# Side-chain choices in a minibinder against a Corynebacterium HTH3-family protein

The target is a putative HTH3-family transcriptional regulator from Corynebacterium, or possibly one domain of it. Its binding site combines a largely hydrophobic helical surface with a proline-containing loop and a short polar loop.

Target sequence: MTLTSPTTTDHNQDDNADSVIIPAPHPGEILKLGFLEPLAITQYRLAKDLGVSESQISRLVRGQIGLSASLAVRLAAYFGNSAEFWVGIQESHDLFHARQNTDISNIPS

Starting minibinder, 73 residues: SEEEKEIEKLLKEIKEILDEKEKLGNNLGNFLYDLENDYKNNKKNLKQQVKIYKAFKKIFKKYLEIARELKAQ

Predicted complex (target, then binder):
Amino acid sequence: MTLTSPTTTDHNQDDNADSVIIPAPHPGEILKLGFLEPLAITQYRLAKDLGVSESQISRLVRGQIGLSASLAVRLAAYFGNSAEFWVGIQESHDLFHARQNTDISNIPS
Amino acid sequence: SEEEKEIEKLLKEIKEILDEKEKLGNNLGNFLYDLENDYKNNKKNLKQQVKIYKAFKKIFKKYLEIARELKAQ
Repeated sequence: MTLTSPTTTDHNQDDNADSVIIPAPHPGEILKLGFLEPLAITQYRLAKDLGVSESQISRLVRGQIGLSASLAVRLAAYFGNSAEFWVGIQESHDLFHARQNTDISNIPS
Repeated sequence: SEEEKEIEKLLKEIKEILDEKEKLGNNLGNFLYDLENDYKNNKKNLKQQVKIYKAFKKIFKKYLEIARELKAQ
């Protein structure tokens, strides 16, 4: 019985080596592509059912405004998912862009 | 049910898309975690959920391809 243990693996070659950095989608795109289009719900109908302006939904879908916590609660109630899902999408979008646009080279670690 | 089996299959396929050889950013991993929890905690409107999870599989493929193109530039 002979067992060979692979003990030398090139680890930590580059923390970015298999990092395909996936852009974080805007919550409006998730709303449009993940919910409105597959369920055939118009922006007008969504706005009416949520009790918000059609302009707010349109701007959100086009990426012109962010997703507020209040709207996240309404979307979660409407679609039957969690408000944390919606808030998390907005958070991930904001952090992705902040990491791309913030110089931290002088901050001690 | 058949819808439950289909949703579980879609979630597995989404996980495989995210696990393909390249490490994916935390952004989509968090989405998968939330999708799994929402499925477990809300088994209403399963036909609607099938449509949503099919769409998410497409979204994840789209964003993975965008990331690959950006890396190739």

All structures and binding effects here are model predictions, and experiments might show something different. Each variant carries one mutation in the binder and is compared with the best design so far.

## Methionine in place of Ala55

With methionine in place of Ala55, in helix 3, the design is predicted to bind far worse. Alanine rests against target Gly34 and Pro38, whereas the variant cannot be placed on the target with confidence. A long side chain probably has no room here, and alanine stays.

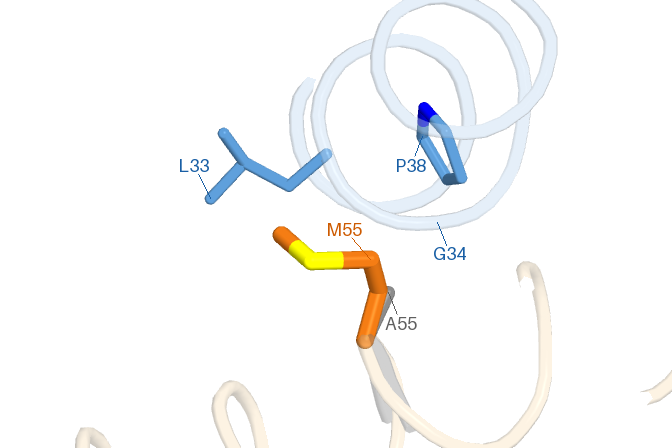
Methionine (orange) replaces binder Ala55 (gray) beside target Leu33, Gly34 and Pro38 (blue). Only one of the repeated predictions is pictured each time, with dashes for its possible hydrogen bonds; the text follows the consensus of the predictions, so the two can differ.

## Leucine in place of Phe56

Leucine in place of Phe56, also in helix 3, is predicted to improve binding greatly. Phenylalanine touches target Ile30, Gly34, Phe35 and Phe85; leucine keeps only Ile30 and Phe85. The binder shifts, giving up some contacts elsewhere while its Lys21 and Asn26 gain hydrogen bonds to the backbone of target Pro23 and Ile22, respectively. The smaller hydrophobic side chain may let the whole binder settle more favorably. Leu56 is carried forward.

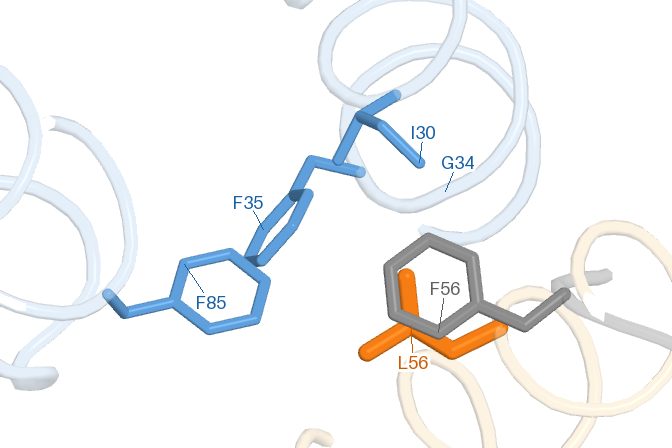
Leucine replaces binder Phe56 among target Ile30, Gly34, Phe35 and Phe85.

## Arginine in place of Tyr63

Predicted binding is about the same with arginine in place of Tyr63, in helix 3. Tyrosine lies along target Pro23, Ala24 and Pro25 and hydrogen-bonds to Glu29. Arginine forms a salt bridge with that glutamate and a hydrogen bond to the Pro23 backbone, but the binder moves, and its Lys62 and Lys21 lose their own bonds to those partners. The exchange appears even, so tyrosine remains.

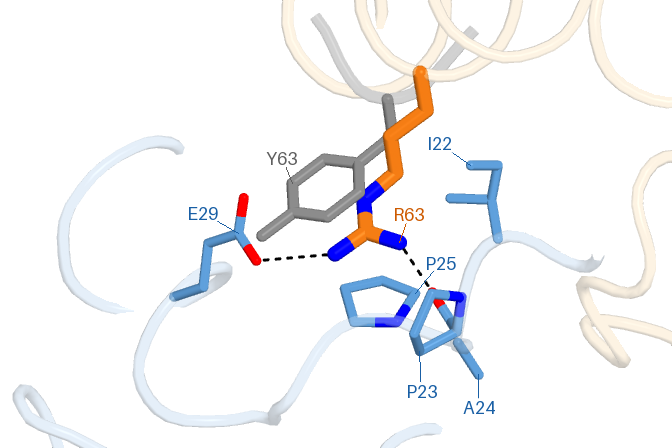
Arginine replaces binder Tyr63 near target Ile22, Pro23, Pro25 and Glu29.

## Leucine in place of Ala55

Leucine in place of Ala55 is predicted to impair binding severely. As with methionine, alanine's fit against target Gly34 and Pro38 gives way to a complex with no reliable arrangement. Glycine lacks a side chain and lets a neighboring helix approach closely, which may leave too little space for leucine. The mutation is dropped.

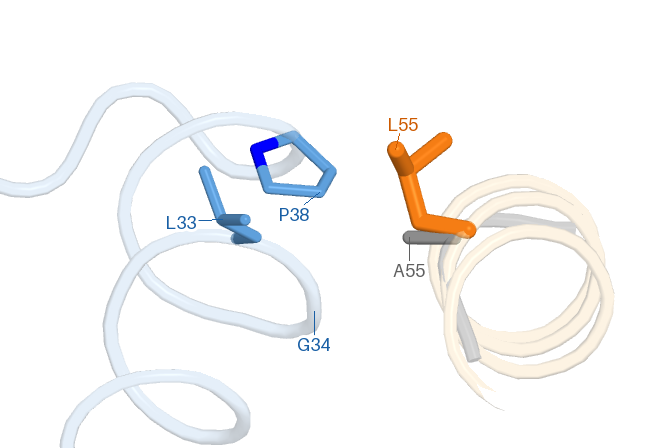
Leucine replaces binder Ala55 beside target Leu33, Gly34 and Pro38.

## Tyrosine in place of Gln48

The variant with tyrosine in place of Gln48, early in helix 3, is predicted to bind worse. Both side chains lean on target Leu39, so the contacts do not explain the difference. Glutamine is retained.

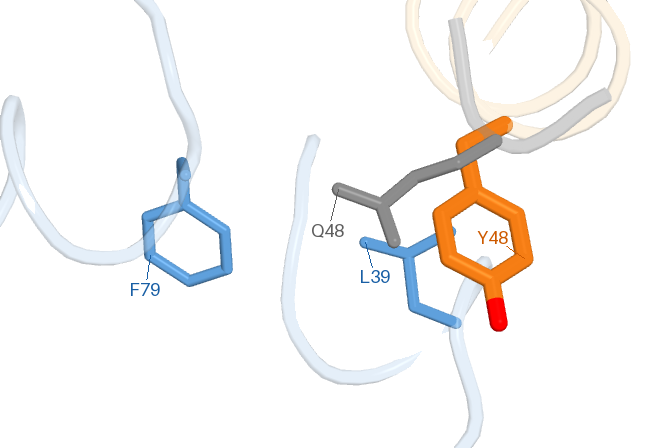
Tyrosine replaces binder Gln48 near target Leu39 and Phe79.

## Tyrosine in place of Lys21

With tyrosine in place of Lys21, in helix 1, the design is predicted to bind better. Tyrosine preserves lysine's hydrogen bond to the backbone of target Pro23 and adds packing against Ile22, while binder Leu70 switches from target Pro23 to Ile22. The gain plausibly comes from pairing a hydroxyl that suits the loop's backbone with a ring that covers its hydrophobic side chain. Tyr21 joins Leu56 in the best design so far.

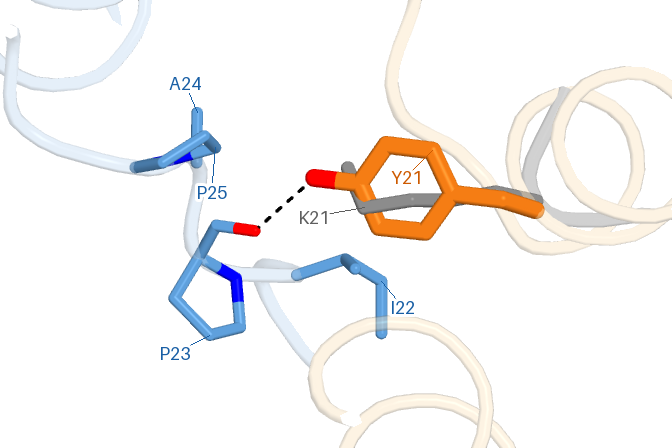
Tyrosine replaces binder Lys21 alongside target Ile22, Pro23, Ala24 and Pro25.

## Serine in place of Leu56

Serine in place of Leu56 is predicted to impair binding. Leucine presses against target Ile30, but the small, polar serine makes no lasting contact, and a new hydrogen bond from binder Lys71 to the backbone of target Ala17 apparently cannot compensate. Taken with the phenylalanine result, this suggests that the position needs moderate hydrophobic bulk. Leucine stays.

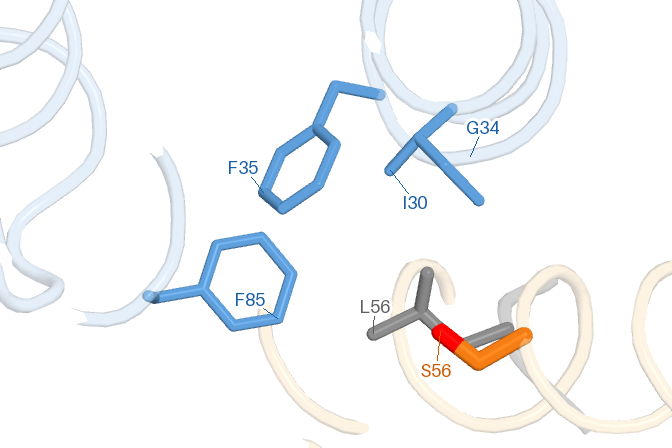
Serine replaces binder Leu56 among target Ile30, Gly34, Phe35 and Phe85.

## Arginine in place of Asn37

Arginine in place of Asn37, in helix 2, leaves predicted binding essentially unchanged. Asparagine has no persistent partner on the target, while the longer arginine reaches target Ser82 with a hydrogen bond. Competition from water and the cost of ordering a flexible side chain may cancel the benefit. The mutation is not kept.

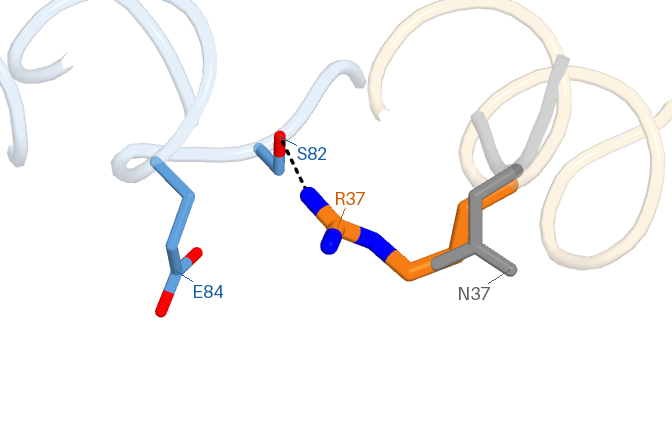
Arginine replaces binder Asn37 near target Ser82 and Glu84.

## Arginine in place of Lys71

Near the end of helix 3, arginine in place of Lys71 makes no appreciable difference to predicted binding. Lysine touches target Ile22; arginine instead forms a salt bridge with target Asp18. The charge pair seems worth about as much as the packing it replaces, and lysine remains.

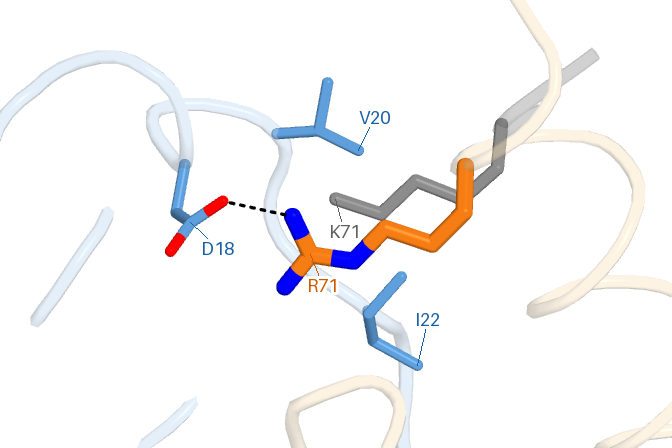
Arginine replaces binder Lys71 near target Asp18, Val20 and Ile22.

## Valine in place of Leu28

The variant with valine in place of Leu28, in the loop after helix 1, is predicted to bind about as well. Either residue only grazes target Ser92, so shortening the side chain probably has little to disturb. Leucine is retained.

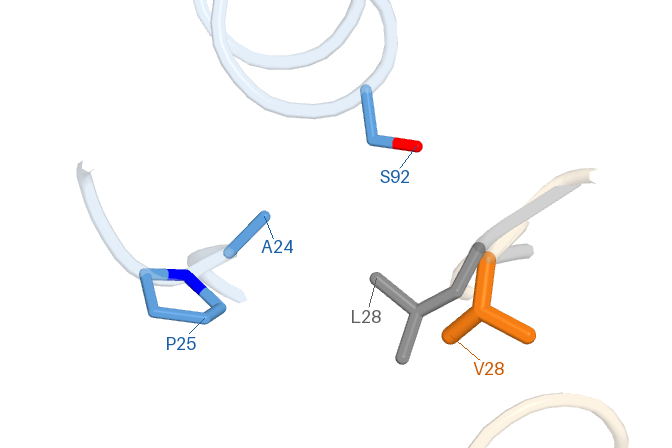
Valine replaces binder Leu28 near target Ala24, Pro25 and Ser92.

## Threonine in place of Lys51

Threonine in place of Lys51, in helix 3, is predicted to have little effect on binding. It keeps lysine's contact with target Leu39 and also meets Pro38, but the added contact may bury too little surface to matter. The design keeps lysine.

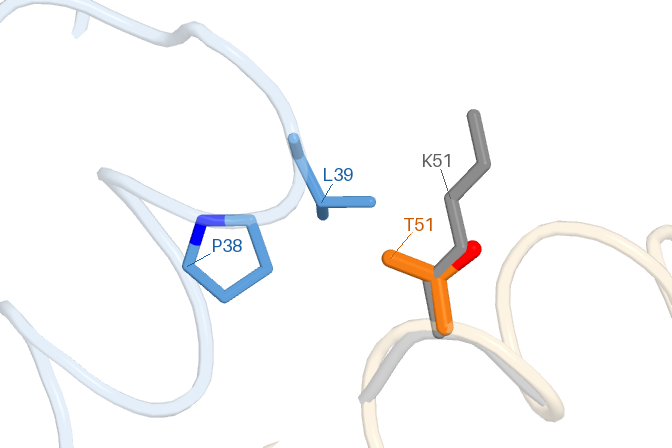
Threonine replaces binder Lys51 beside target Pro38 and Leu39.

## Threonine in place of Asp38

Predicted binding holds steady with threonine in place of Asp38, in helix 2. Aspartate sits against target Asn81 and hydrogen-bonds to the side chain and backbone of Ser82. Threonine merely brushes target Gly80 and Asn81, and binder Leu35 and Gln48 also lose contacts, although binder Leu70 gains one with target Pro23. Bonds to this polar loop may offer little advantage over bonds to water. Aspartate stays.

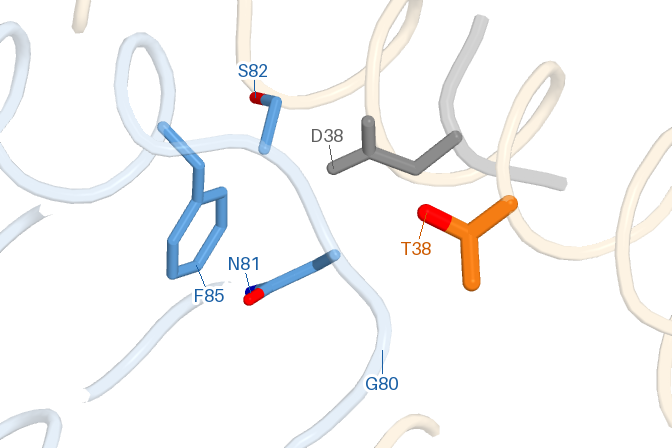
Threonine replaces binder Asp38 near target Gly80, Asn81, Ser82 and Phe85.

## Isoleucine in place of Ala55

With isoleucine in place of Ala55, the design is predicted to bind much worse. Isoleucine retains the contacts with target Gly34 and Pro38 and adds Leu33, but binder Lys51 leaves target Leu39, and binder Gln48 loses a hydrogen bond to the backbone of target Phe79. Extra bulk probably wedges the surfaces apart, in keeping with the methionine and leucine results. Alanine remains.

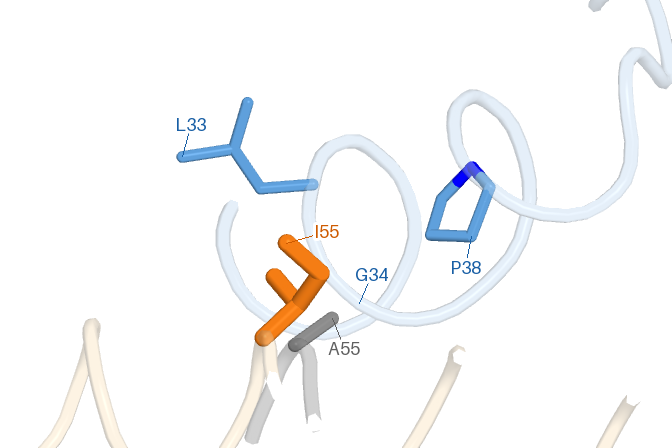
Isoleucine replaces binder Ala55 beside target Leu33, Gly34 and Pro38.

## Glycine in place of Asn26

Glycine in place of Asn26, in the loop after helix 1, is predicted to improve binding. Asparagine packs against target Ile22 and hydrogen-bonds to its backbone, while glycine scarcely reaches it. In exchange, binder Leu28 gains contact with target Pro25, and binder Leu70 with target Pro23. Glycine allows a wider range of backbone angles, which may help these hydrophobic groups meet. Gly26 is carried forward.

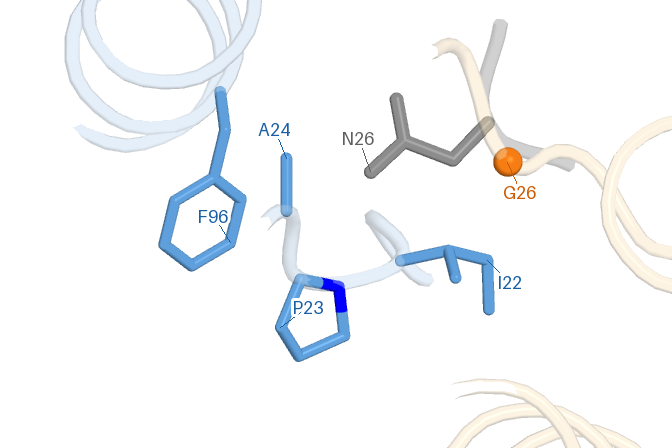
Glycine replaces binder Asn26 near target Ile22, Pro23, Ala24 and Phe96.

## Arginine in place of Asp34

In helix 2, arginine in place of Asp34 leaves predicted binding much as it was. Aspartate contacts target Glu84 and Phe85; arginine keeps only Glu84, while the backbone of binder Leu28 gains a hydrogen bond to target Ser92. A positive charge beside glutamate looks attractive, but no salt bridge appears, which may explain the lack of benefit. Aspartate is retained.

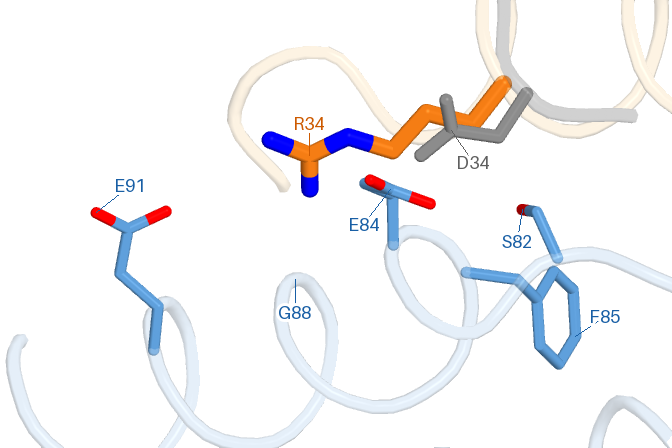
Arginine replaces binder Asp34 near target Ser82, Glu84, Phe85 and Glu91.

## Tryptophan in place of Ile52

The variant with tryptophan in place of Ile52, in helix 3, is predicted to bind about equally well. Isoleucine lies against target Phe35 and Leu39, and tryptophan against Phe35 and Phe79, with a mix of gains and losses elsewhere. This hydrophobic patch seems able to accommodate a large ring without rewarding it. Isoleucine stays.

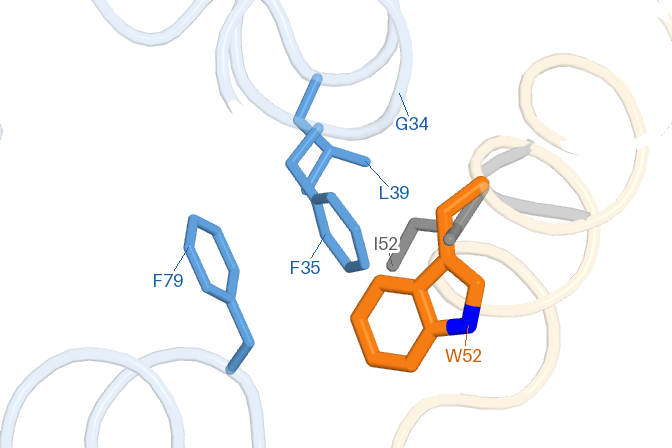
Tryptophan replaces binder Ile52 among target Gly34, Phe35, Leu39 and Phe79.

## Glutamine in place of Leu32

Glutamine in place of Leu32, in helix 2, is predicted to be neutral for binding. Neither residue makes sustained contact with the target, which probably explains why the change in polarity is tolerated. The mutation is not adopted.

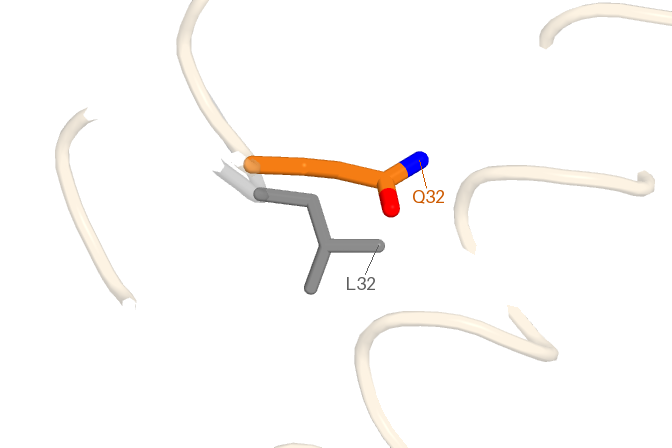
Glutamine replaces binder Leu32, with no target residue close enough to be shown.

## The best design and what the target favors

The best design overall has leucine in place of Phe56, tyrosine in place of Lys21 and glycine in place of Asn26. It is predicted to bind far better than the starting design, and its interface is modelled with confidence.

Final sequence: SEEEKEIEKLLKEIKEILDEYEKLGGNLGNFLYDLENDYKNNKKNLKQQVKIYKALKKIFKKYLEIARELKAQ

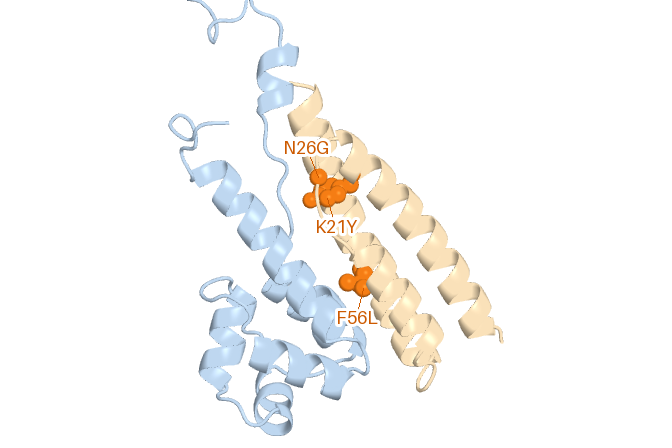
The final complex shows the target in pale blue and the binder in pale orange, with side chains that differ from the start as orange spheres.

Binder helix 3 carries most of the modelled interface. Its Ile52, Ala55, Leu56 and Ile59 cover the target surface from Ile30 to Leu39, while its Phe60, Tyr63, Ile66, Ala67 and Leu70 follow the target loop from Val20 to Pro25. Binder Lys62 and Tyr63 bond to target Glu29, and Phe31 and Leu35 of binder helix 2 meet target Phe85. Several of these positions are never varied, so their importance is inferred from contacts alone.

The predictions favor a binder with a small residue, alanine, at position 55 and a medium-sized hydrophobic one, leucine, at 56. Beside target Ile22 and Pro23, they favor tyrosine at binder position 21, which can both pack and hydrogen-bond, and glycine at 26. Position 52 accepts either isoleucine or tryptophan, and new polar contacts from arginine at 37, 63 or 71 bring no clear predicted gain. The choices to avoid, on these predictions, are tyrosine at 48, serine at 56 and, above all, phenylalanine at 56 or a bulky side chain at 55.